Changing an antibody Fv against a murein L,D-transpeptidase family protein

The target is a murein L,D-transpeptidase catalytic domain family protein from Pseudomonadota.

Target sequence: MSLSARLSALAPDADPRVIDLAVKARECAISSGDATGQGERLAVIDYSMPSSRKRLWVFDLRNPRVLYTEYVAHGQGSGDNYARAFSNRDGSHQTSLGLFRTAEVYNGNNGYSLRMDGLEPGVNDNARSRAIVMHGAKYVDPSLVPKMGRIGRSHGCPAVRAEVAREIIDTLRGGQFVFSYYPDSRWLQSSRLLACPTRAGSRVVATR

Starting Fv, numbered sequentially along each chain: VH: EVQLQESGPSLVKPSQTLSLTCSVTGDTILYDDWSWIRKFPGNKLEYMGYIYHDGSTYYHPSLKSRISITRDTSKNQYYLQLNSVTTEDTATYYCARSDLDYWGQGTSVTVSS VL: DIVLTQSPATLSVTPGDSVSLSCRASQSVGEMLHWYQQKSHESPRLLIKYANELLSGIPSRFSGSGSGTDFTLSINSVETEDFGMYFCQQSFDTPYTFGGGTKLEIK

Predicted starting complex, target first:
Amino acid sequence: MSLSARLSALAPDADPRVIDLAVKARECAISSGDATGQGERLAVIDYSMPSSRKRLWVFDLRNPRVLYTEYVAHGQGSGDNYARAFSNRDGSHQTSLGLFRTAEVYNGNNGYSLRMDGLEPGVNDNARSRAIVMHGAKYVDPSLVPKMGRIGRSHGCPAVRAEVAREIIDTLRGGQFVFSYYPDSRWLQSSRLLACPTRAGSRVVATR
Amino acid sequence: EVQLQESGPSLVKPSQTLSLTCSVTGDTILYDDWSWIRKFPGNKLEYMGYIYHDGSTYYHPSLKSRISITRDTSKNQYYLQLNSVTTEDTATYYCARSDLDYWGQGTSVTVSS
Amino acid sequence: DIVLTQSPATLSVTPGDSVSLSCRASQSVGEMLHWYQQKSHESPRLLIKYANELLSGIPSRFSGSGSGTDFTLSINSVETEDFGMYFCQQSFDTPYTFGGGTKLEIK
């Protein structure tokens, strides 16, 4: 059974196609040298789902299991309960799609925060300069849904429930992966990590 | 039900500071963004800025040097300050929730000597 | 800044007519385009969000269409309470901007 199939069986509420894309993007980033070292924790966010539902899964890939199934906020500029718009641009207040490599933690304006580097030029590679980080927030609160129809929103950061933020951030710090999905046809058709030009079944090394 | 109401002076002299209050009932300002919008004579609407639930702010670039949006969460109120006003700041001022699905009734402000 | 151009500036109709109001963006705003109605002495009222999503409580005679740069608000069989100003607004990029409005008036 493939890693994607094993993860999908462990997370039945996740779309197996999204998990497959996340696993393949990670494999491509490692094999192409876009990410150094091995990150064996993978967060998958399905932004096609409403913010009022749990749409973040954090997996351990070594001994496959789901470590967290959680809510996650999108940027205010991306939409209301459903995110609909995404960008790499500073000032948009929008979430970015694609594969990220996690890095260091720090305490910033949003408290304990996890920096992420976007691995897809033009899609998410401004994440560091935009200060797009994973952080906890009190507005990521499912009790708001009956009143507001959604949870709160960030300015583009993937924000999680304050109660679990430190645990999730510590699980994902230091060279792990975060994959942010939306069925954006332009991204799906053009992403190098989803297509993976170097993934061809041939092991022929055409180094040049 | 969410209700917003603006209050403040209807007449302000040029070069002075316009100060408005938005009182919110039926919702807390702690967990959303809260906006100020103005409508000029001639039906031109301008999104002035908002205060984010963590207290950070966004301001329209043309106003950035003169505008301040603040809040008092214990009173469930947020505020607009616009410094150094001119007659071109004459407008109806609205407070609104971030998705612009709830608006205050508006308050007419005239800047005149 | 993204400029939204609404046309016509004024639209004179008889109750029962069907009408279309145009909003054109200076660059693509995707689906991040919203429509408001403002009657005399009232606050703006959100009618349609994200180009085509009708808010709860808004009559089904209102509809929205379009994406990218060209958007349309349609009213099927205008009623007397529909007369007033209509504005489009984009939330794609800051600063968020409004169109100049279309006045719907009785012929």
């Amino acid at each position: 059974m493939s890693l994607s199939a094993r993860l999908s069986a462990l997370a039945p509420d996740a779309d197996p196609r999204v998990i497959d894309l996340a696993v393949k993007a990670r494999e491509c980033a490692i094999s192409s040298g876009d990410a150094t070292g091995q990150g064996e924790r993978l967060a998958v966010i399905d932004y096609s789902m409403p913010s009022s539902r749990k749409r973040l899964w954090v997996f351990d890939l070594r001994n496959p299991r789901v470590l967290y199934t959680e809510y996650v906020a999108h940027g205010q500029g991306s939409g209301d309960n459903y995110a609909r718009a995404f960008s790499n641009r500073d000032g948009s207040h929008q979430t970015s799609l694609g594969l990220f490599r996690t890095a260091e933690v720090y305490n910033g304006n949003n408290g304990y925060s996890l920096r992420m580097d976007g691995l897809e030029p033009g899609v998410n590679d401004n994440a560091r300069s935009r200060a797009i980080v994973m952080h906890g927030a009190k507005y990521v609160d499912p009790s708001l849904v009956p009143k507001m129809g959604r949870i709160g929103r960030s300015h583009g950061c993937p924000a999680v429930r304050a109660e679990v933020a430190r645990e999730i951030i510590d699980t994902l710090r230091g060279g792990q992966f975060v994959f942010s999905y939306y069925p954006d046809s332009r991204w799906l058709q053009s992403s190098r990590l989803l297509a993976c030009p170097t993934r061809a079944g041939s092991r022929v090394v055409a180094t040049r | 039900e969410v209700q917003l109401q603006e209050s403040g002076p209807s007449l302000v002299k040029p070069s002075q500071t316009l100060s408005l209050t938005c009182s919110v009932t039926g919702d807390t300002i702690l967990y959303d963004d809260w906006s100020w919008i103005r409508k000029f004579p001639g039906n031109k609407l301008e999104y002035m800025g908002y205060i984010y639930h963590d207290g950070s702010t966004y301001y329209h670039p043309s106003l950035k040097s003169r505008i301040s949006i603040t809040r008092d969460t214990s009173k469930n109120q947020y505020y607009l300050q616009l410094n150094s006003v001119t007659t071109e700041d004459t407008a109806t001022y609205y407070c609104a929730r971030s998705d612009l699905d709830y608006w205050g009734q508006g308050t007419s402000v005239t800047v005149s000597s | 800044d993204i400029v939204l151009t609404q046309s016509p500036a004024t639209l004179s109709v008889t109750p029962g007519d069907s009408v279309s109001l145009s909003c054109r963006a200076s660059q693509s705003v995707g689906e991040m385009l919203h429509w408001y109605q403002q009657k005399s002495h009232e606050s703006p009222r959100l009618l349609i969000k994200y180009a085509n999503e009708l808010l709860s409580g808004i009559p089904s005679r209102f509809s929205g269409s379009g994406s990218g740069t060209d958007f349309t608000l349609s009213i099927n069989s205008v009623e007397t309470e529909d007369f007033g100003m209509y504005f489009c607004q984009q939330s794609f990029d800051t600063p968020y901007t409004f169109g100049g409005g279309t006045k719907l008036e009785i012929k």

All structures and binding effects described here are predicted by computation, and none has been measured.

Round 1 combines heavy-chain G26S with light-chain Y50V/D93E, giving a far poorer predicted binder. In the starting design, light-chain Tyr50 lies against target Gly79, Asp80 and Arg84 and hydrogen-bonds to the Asp80 backbone. Light-chain Asp93 forms a salt bridge with target Arg89, while heavy-chain Gly26 only grazes target Lys147. The variant cannot be placed reliably, so no single change can be blamed, and the starting design remains the incumbent.

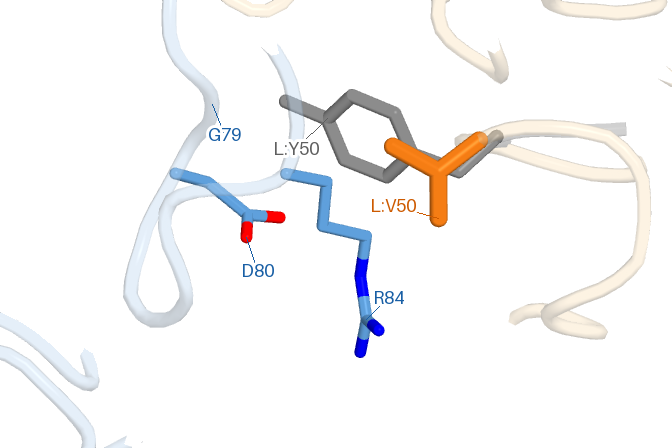
Light-chain Y50V beside target Gly79, Asp80 and Arg84, with the old side chain gray, the new one orange and the target's residues blue. The close-ups each come from a single predicted structure, whose polar contacts are dashed; the text counts only contacts that most of the models share.

Round 2, light-chain Y50R, is predicted to weaken binding. Arginine might seem a natural partner for target Asp80, but it only brushes that residue and Gly79, losing the tyrosine's backbone hydrogen bond and Arg84 contact. This patch appears to suit a flat ring better than a flexible, charged chain.

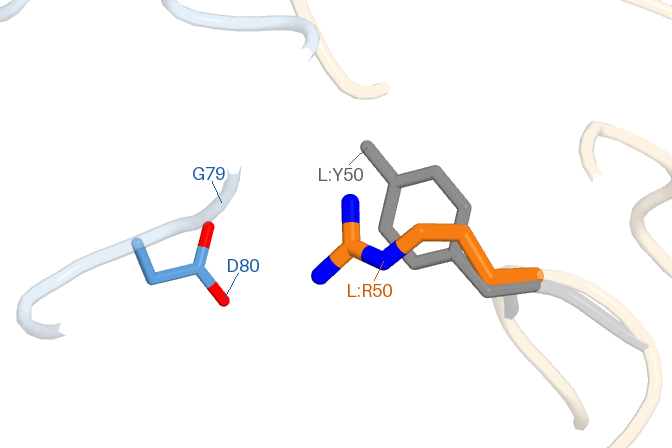
Light-chain Y50R near target Gly79 and Asp80, with the old binder overlaid on the new pose.

In round 3, heavy-chain Y31Q/Y52I with light-chain M32H is much less likely to bind, by the model. Heavy-chain Tyr31 normally rests against target Tyr139 and Leu144, heavy-chain Tyr52 against target Ser154 and His155, and light-chain Met32 against target Ser78 and Ala85. Disturbing these patches together may cost too much packing, though there is no dependable structure to check.

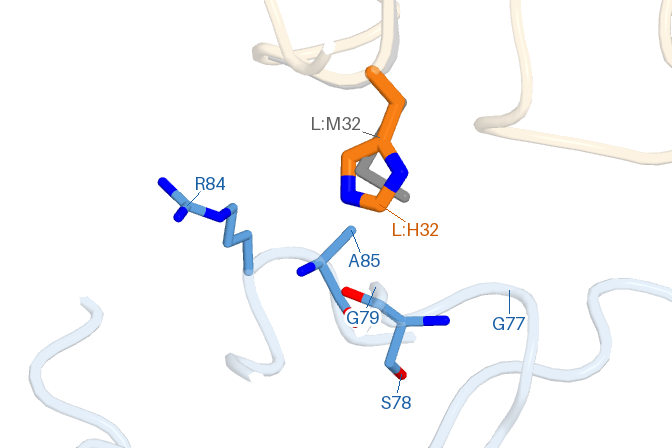
Light-chain M32H near target Ser78 and Ala85.

Round 4 tries heavy-chain Y31F/Y52L/S56T, and predicted binding is essentially unchanged. Phe31 keeps the tyrosine's contacts and adds target Lys138. Leu52 still meets target His155 but loses Ser154 and a hydrogen bond to the Arg153 backbone, while Thr56 makes no lasting contact. Gains and losses may cancel, and the incumbent stays.

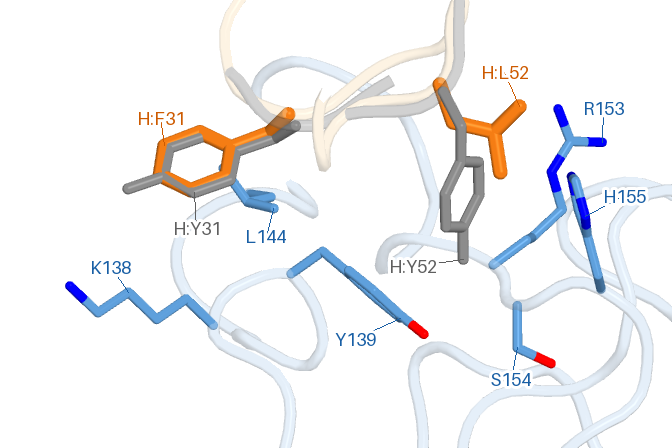
Heavy-chain Y31F/Y52L among target Lys138, Tyr139, Leu144 and His155.

For round 5, heavy-chain Y31K/Y50L with light-chain F92L, the predicted effect is strongly negative. No reliable complex emerges. Leucine cannot reproduce the hydrogen bonds from heavy-chain Tyr50 to target His93 and His155, and lysine brings charge to the position facing target Tyr139 and Leu144. Either could matter, as could replacing light-chain Phe92, whose backbone bonds to target Gln94.

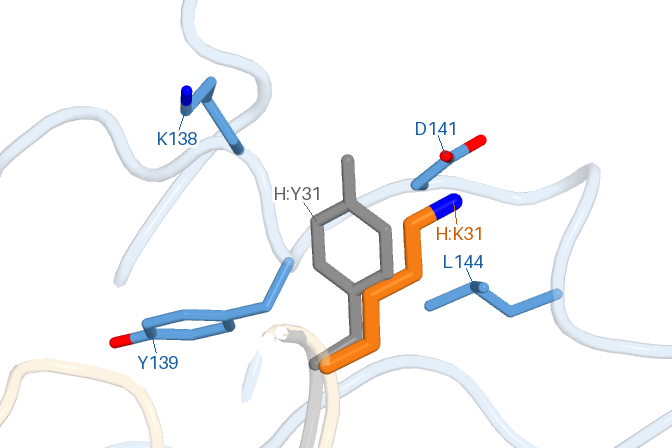
Heavy-chain Y31K near target Lys138, Tyr139, Asp141 and Leu144.

Round 6 makes only heavy-chain D99Y and is predicted to weaken binding greatly. Heavy-chain Asp99 forms salt bridges with target Arg150 and Arg153, despite sitting near target Asp80. Tyrosine removes the charge and adds bulk, both plausible causes, but its placement is too uncertain to tell.

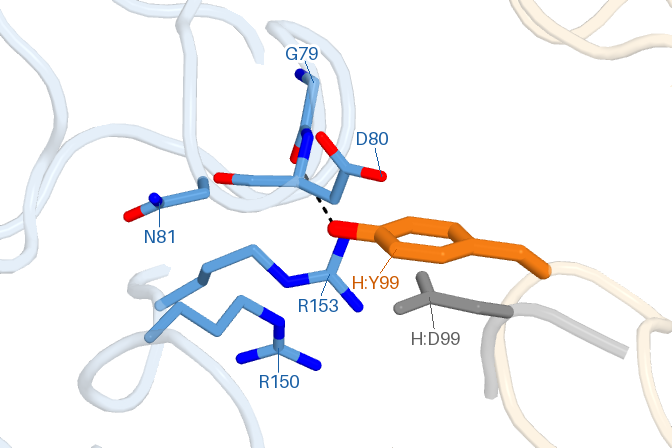
Heavy-chain D99Y near target Asp80, Arg150 and Arg153.

Round 7, heavy-chain Y52F, yields a better predicted binder and becomes the incumbent. The ring stays against target Ser154 and His155 but gives up its hydrogen bond to the Arg153 backbone. Heavy-chain Tyr50 switches a hydrogen bond from target His155 to Gln76, and heavy-chain Ser98 loses one to target Arg153. Those shifts also occur in round 4, so the contacts do not fully explain the gain.

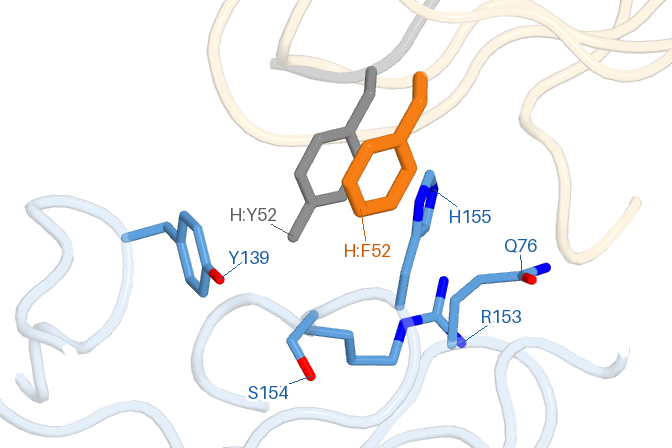
Heavy-chain Y52F beside target Arg153, Ser154 and His155.

Light-chain F92N, in round 8, is predicted to strengthen binding and is carried forward. Phe92 leans on target Ala85 and bonds to target Gln94 through its backbone. Asparagine gives up that packing but keeps the bond, adding a side-chain hydrogen bond to the same glutamine and a backbone one to target Arg89. A small amide seems to suit these polar neighbors.

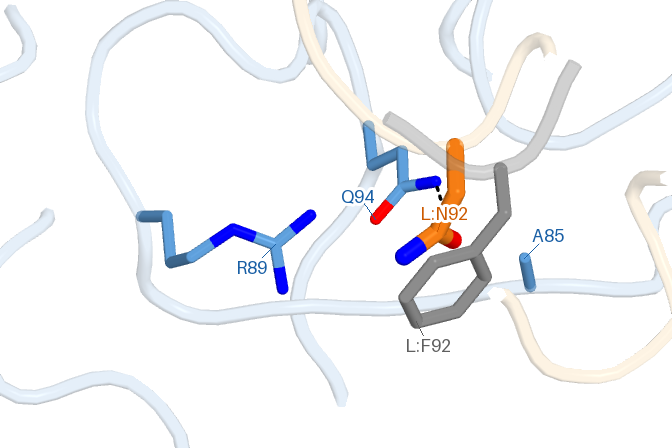
Light-chain F92N with target Ala85, Arg89 and Gln94.

Round 9 introduces light-chain G30L/T94Q/Y96K, with a roughly neutral predicted effect. Leu30 reaches target Ala85, which glycine does not. The new glutamine trades threonine's hydrogen bond to the target Gly91 backbone for packing against target His93, and Lys96, like the tyrosine it replaces, only skims target Gln76. The changes are not kept.

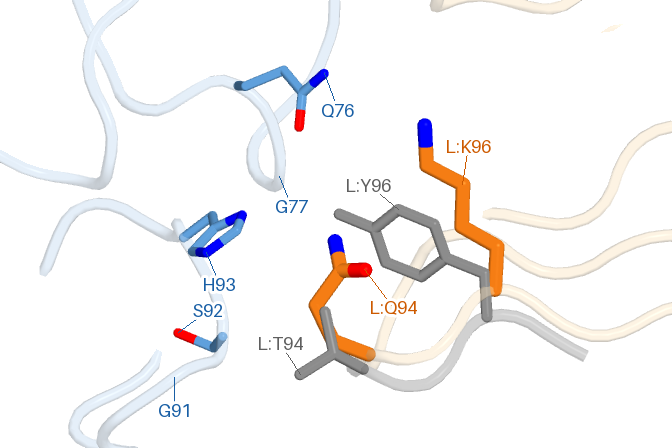
Light-chain T94Q/Y96K near target Gln76, Gly91 and His93.

With light-chain Y50I in round 10, the Fv is predicted to bind more weakly. Isoleucine retains contact with target Arg84 but loses Gly79 and Asp80, including the backbone hydrogen bond. Hydrophobicity alone apparently cannot replace tyrosine's reach and hydroxyl.

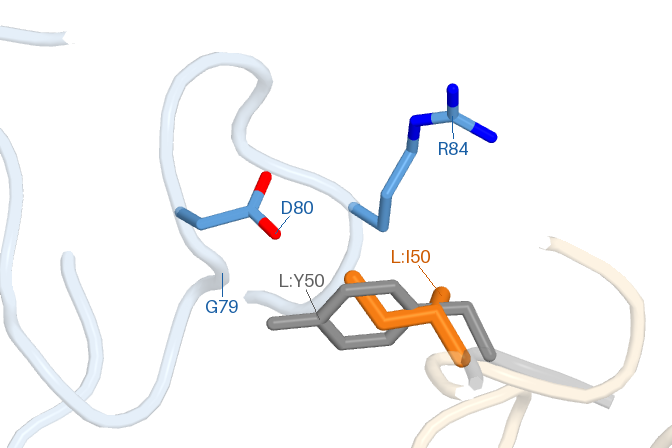
Light-chain Y50I beside target Gly79, Asp80 and Arg84.

Round 11, light-chain S91A, leaves predicted binding about the same, and the incumbent stands. Both residues make only glancing contact with target Gly77, suggesting that the serine hydroxyl contributes little.

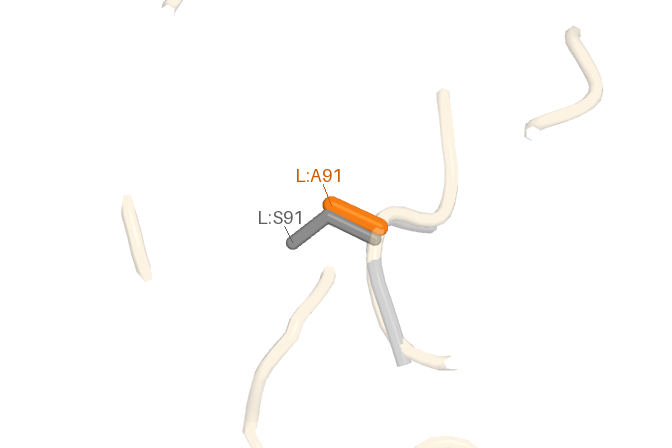
A close-up of light-chain S91A.

Heavy-chain D99I, in round 12, makes a poorer predicted binder. The incumbent's salt bridge from this position to target Arg153 gives way to marginal contact with Arg153 and Asp80. Heavy-chain Asp33 and Ser98 pick up bonds to that arginine, apparently without making up the loss. Together with round 6, this argues for keeping the acid.

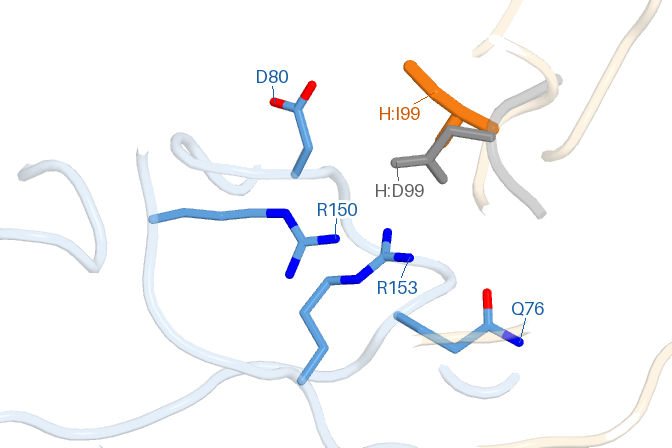
Heavy-chain D99I near target Asp80, Arg150 and Arg153.

Round 13 joins heavy-chain Y50T to light-chain Y50E/D93L, and the model finds binding far less likely. The changes remove the side chains that hydrogen-bond to target His93, cover target Gly79 and Asp80, and pair with target Arg89. Glutamate might also repel Asp80, but no trustworthy structure results and the causes cannot be separated.

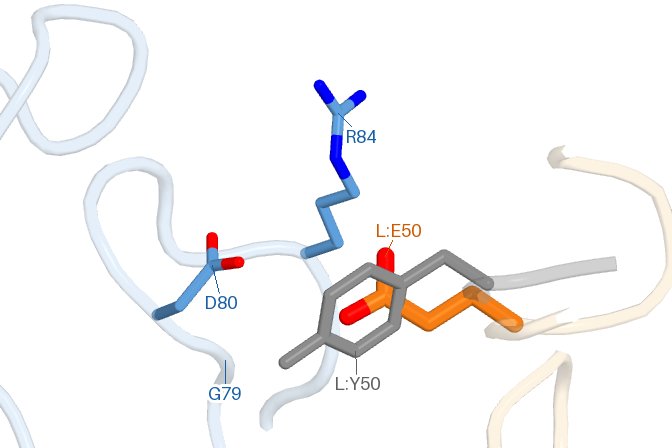
Light-chain Y50E beside target Gly79, Asp80 and Arg84.

In round 14, heavy-chain F52D/H53G with light-chain N92F has a negative predicted effect. Heavy-chain Asp52 still touches target His155, but Gly53 loses histidine's contact with target Tyr139. Light-chain Phe92 rests against target Arg89 and lacks the hydrogen bonds that asparagine added. Reversing round 8 probably explains part of the decline.

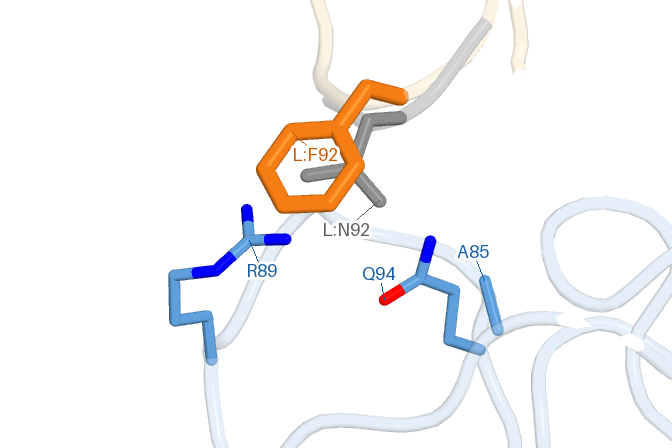
Light-chain N92F with target Ala85, Arg89 and Gln94.

Round 15 brings light-chain G30L/T94Q/P95S, which is predicted to bind more tightly and becomes the incumbent. Leu30 again meets target Ala85. Light-chain Gln94 loses threonine's bond to target Gly91 and lies against His93, now also hydrogen-bonding to target Gln76, His93 and the Ser92 backbone. Neither proline nor serine at position 95 holds a target contact. Compared with round 9, removing proline may let the loop position the glutamine better, or keeping light-chain Tyr96 may matter.

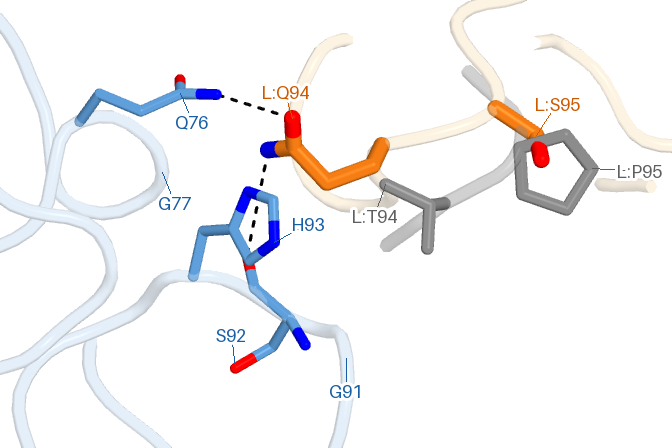
Light-chain T94Q/P95S near target Gln76, Ser92 and His93.

The best design carries heavy-chain Y52F and light-chain G30L/F92N/T94Q/P95S. It is a far better predicted binder than the start, with a confidently modelled interface.

Final sequence: VH: EVQLQESGPSLVKPSQTLSLTCSVTGDTILYDDWSWIRKFPGNKLEYMGYIFHDGSTYYHPSLKSRISITRDTSKNQYYLQLNSVTTEDTATYYCARSDLDYWGQGTSVTVSS VL: DIVLTQSPATLSVTPGDSVSLSCRASQSVLEMLHWYQQKSHESPRLLIKYANELLSGIPSRFSGSGSGTDFTLSINSVETEDFGMYFCQQSNDQSYTFGGGTKLEIK

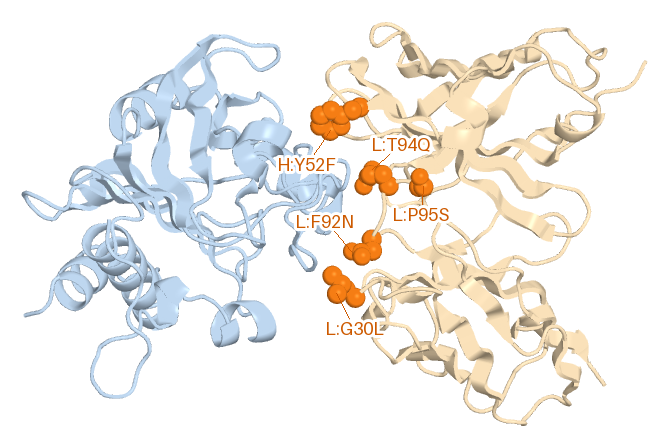
The final complex, with the target pale blue, the binder pale orange and the changed side chains as orange spheres.

Against this target, the predictions favor complementary charges: heavy-chain Asp32 and Asp99 at the target's Arg150 and Arg153 patch, light-chain Glu31 and Glu53 at target Arg84, light-chain Asp93 at target Arg89, and light-chain Lys49 at target Asp80. Of these, only Asp99 is tested alone. They also favor rings, most clearly tyrosine at light-chain 50 and phenylalanine at heavy-chain 52, with less direct support for those at heavy-chain 31 and 50.

Along the target loop from Arg89 to Gln94, the predictions prefer hydrogen-bonding amides at light-chain 92 and 94, the latter in company with light-chain Leu30, Ser95 and Tyr96. They argue against replacing light-chain Tyr50 with an aliphatic or charged residue, making heavy-chain 99 hydrophobic, or removing several heavy-chain interface rings at once.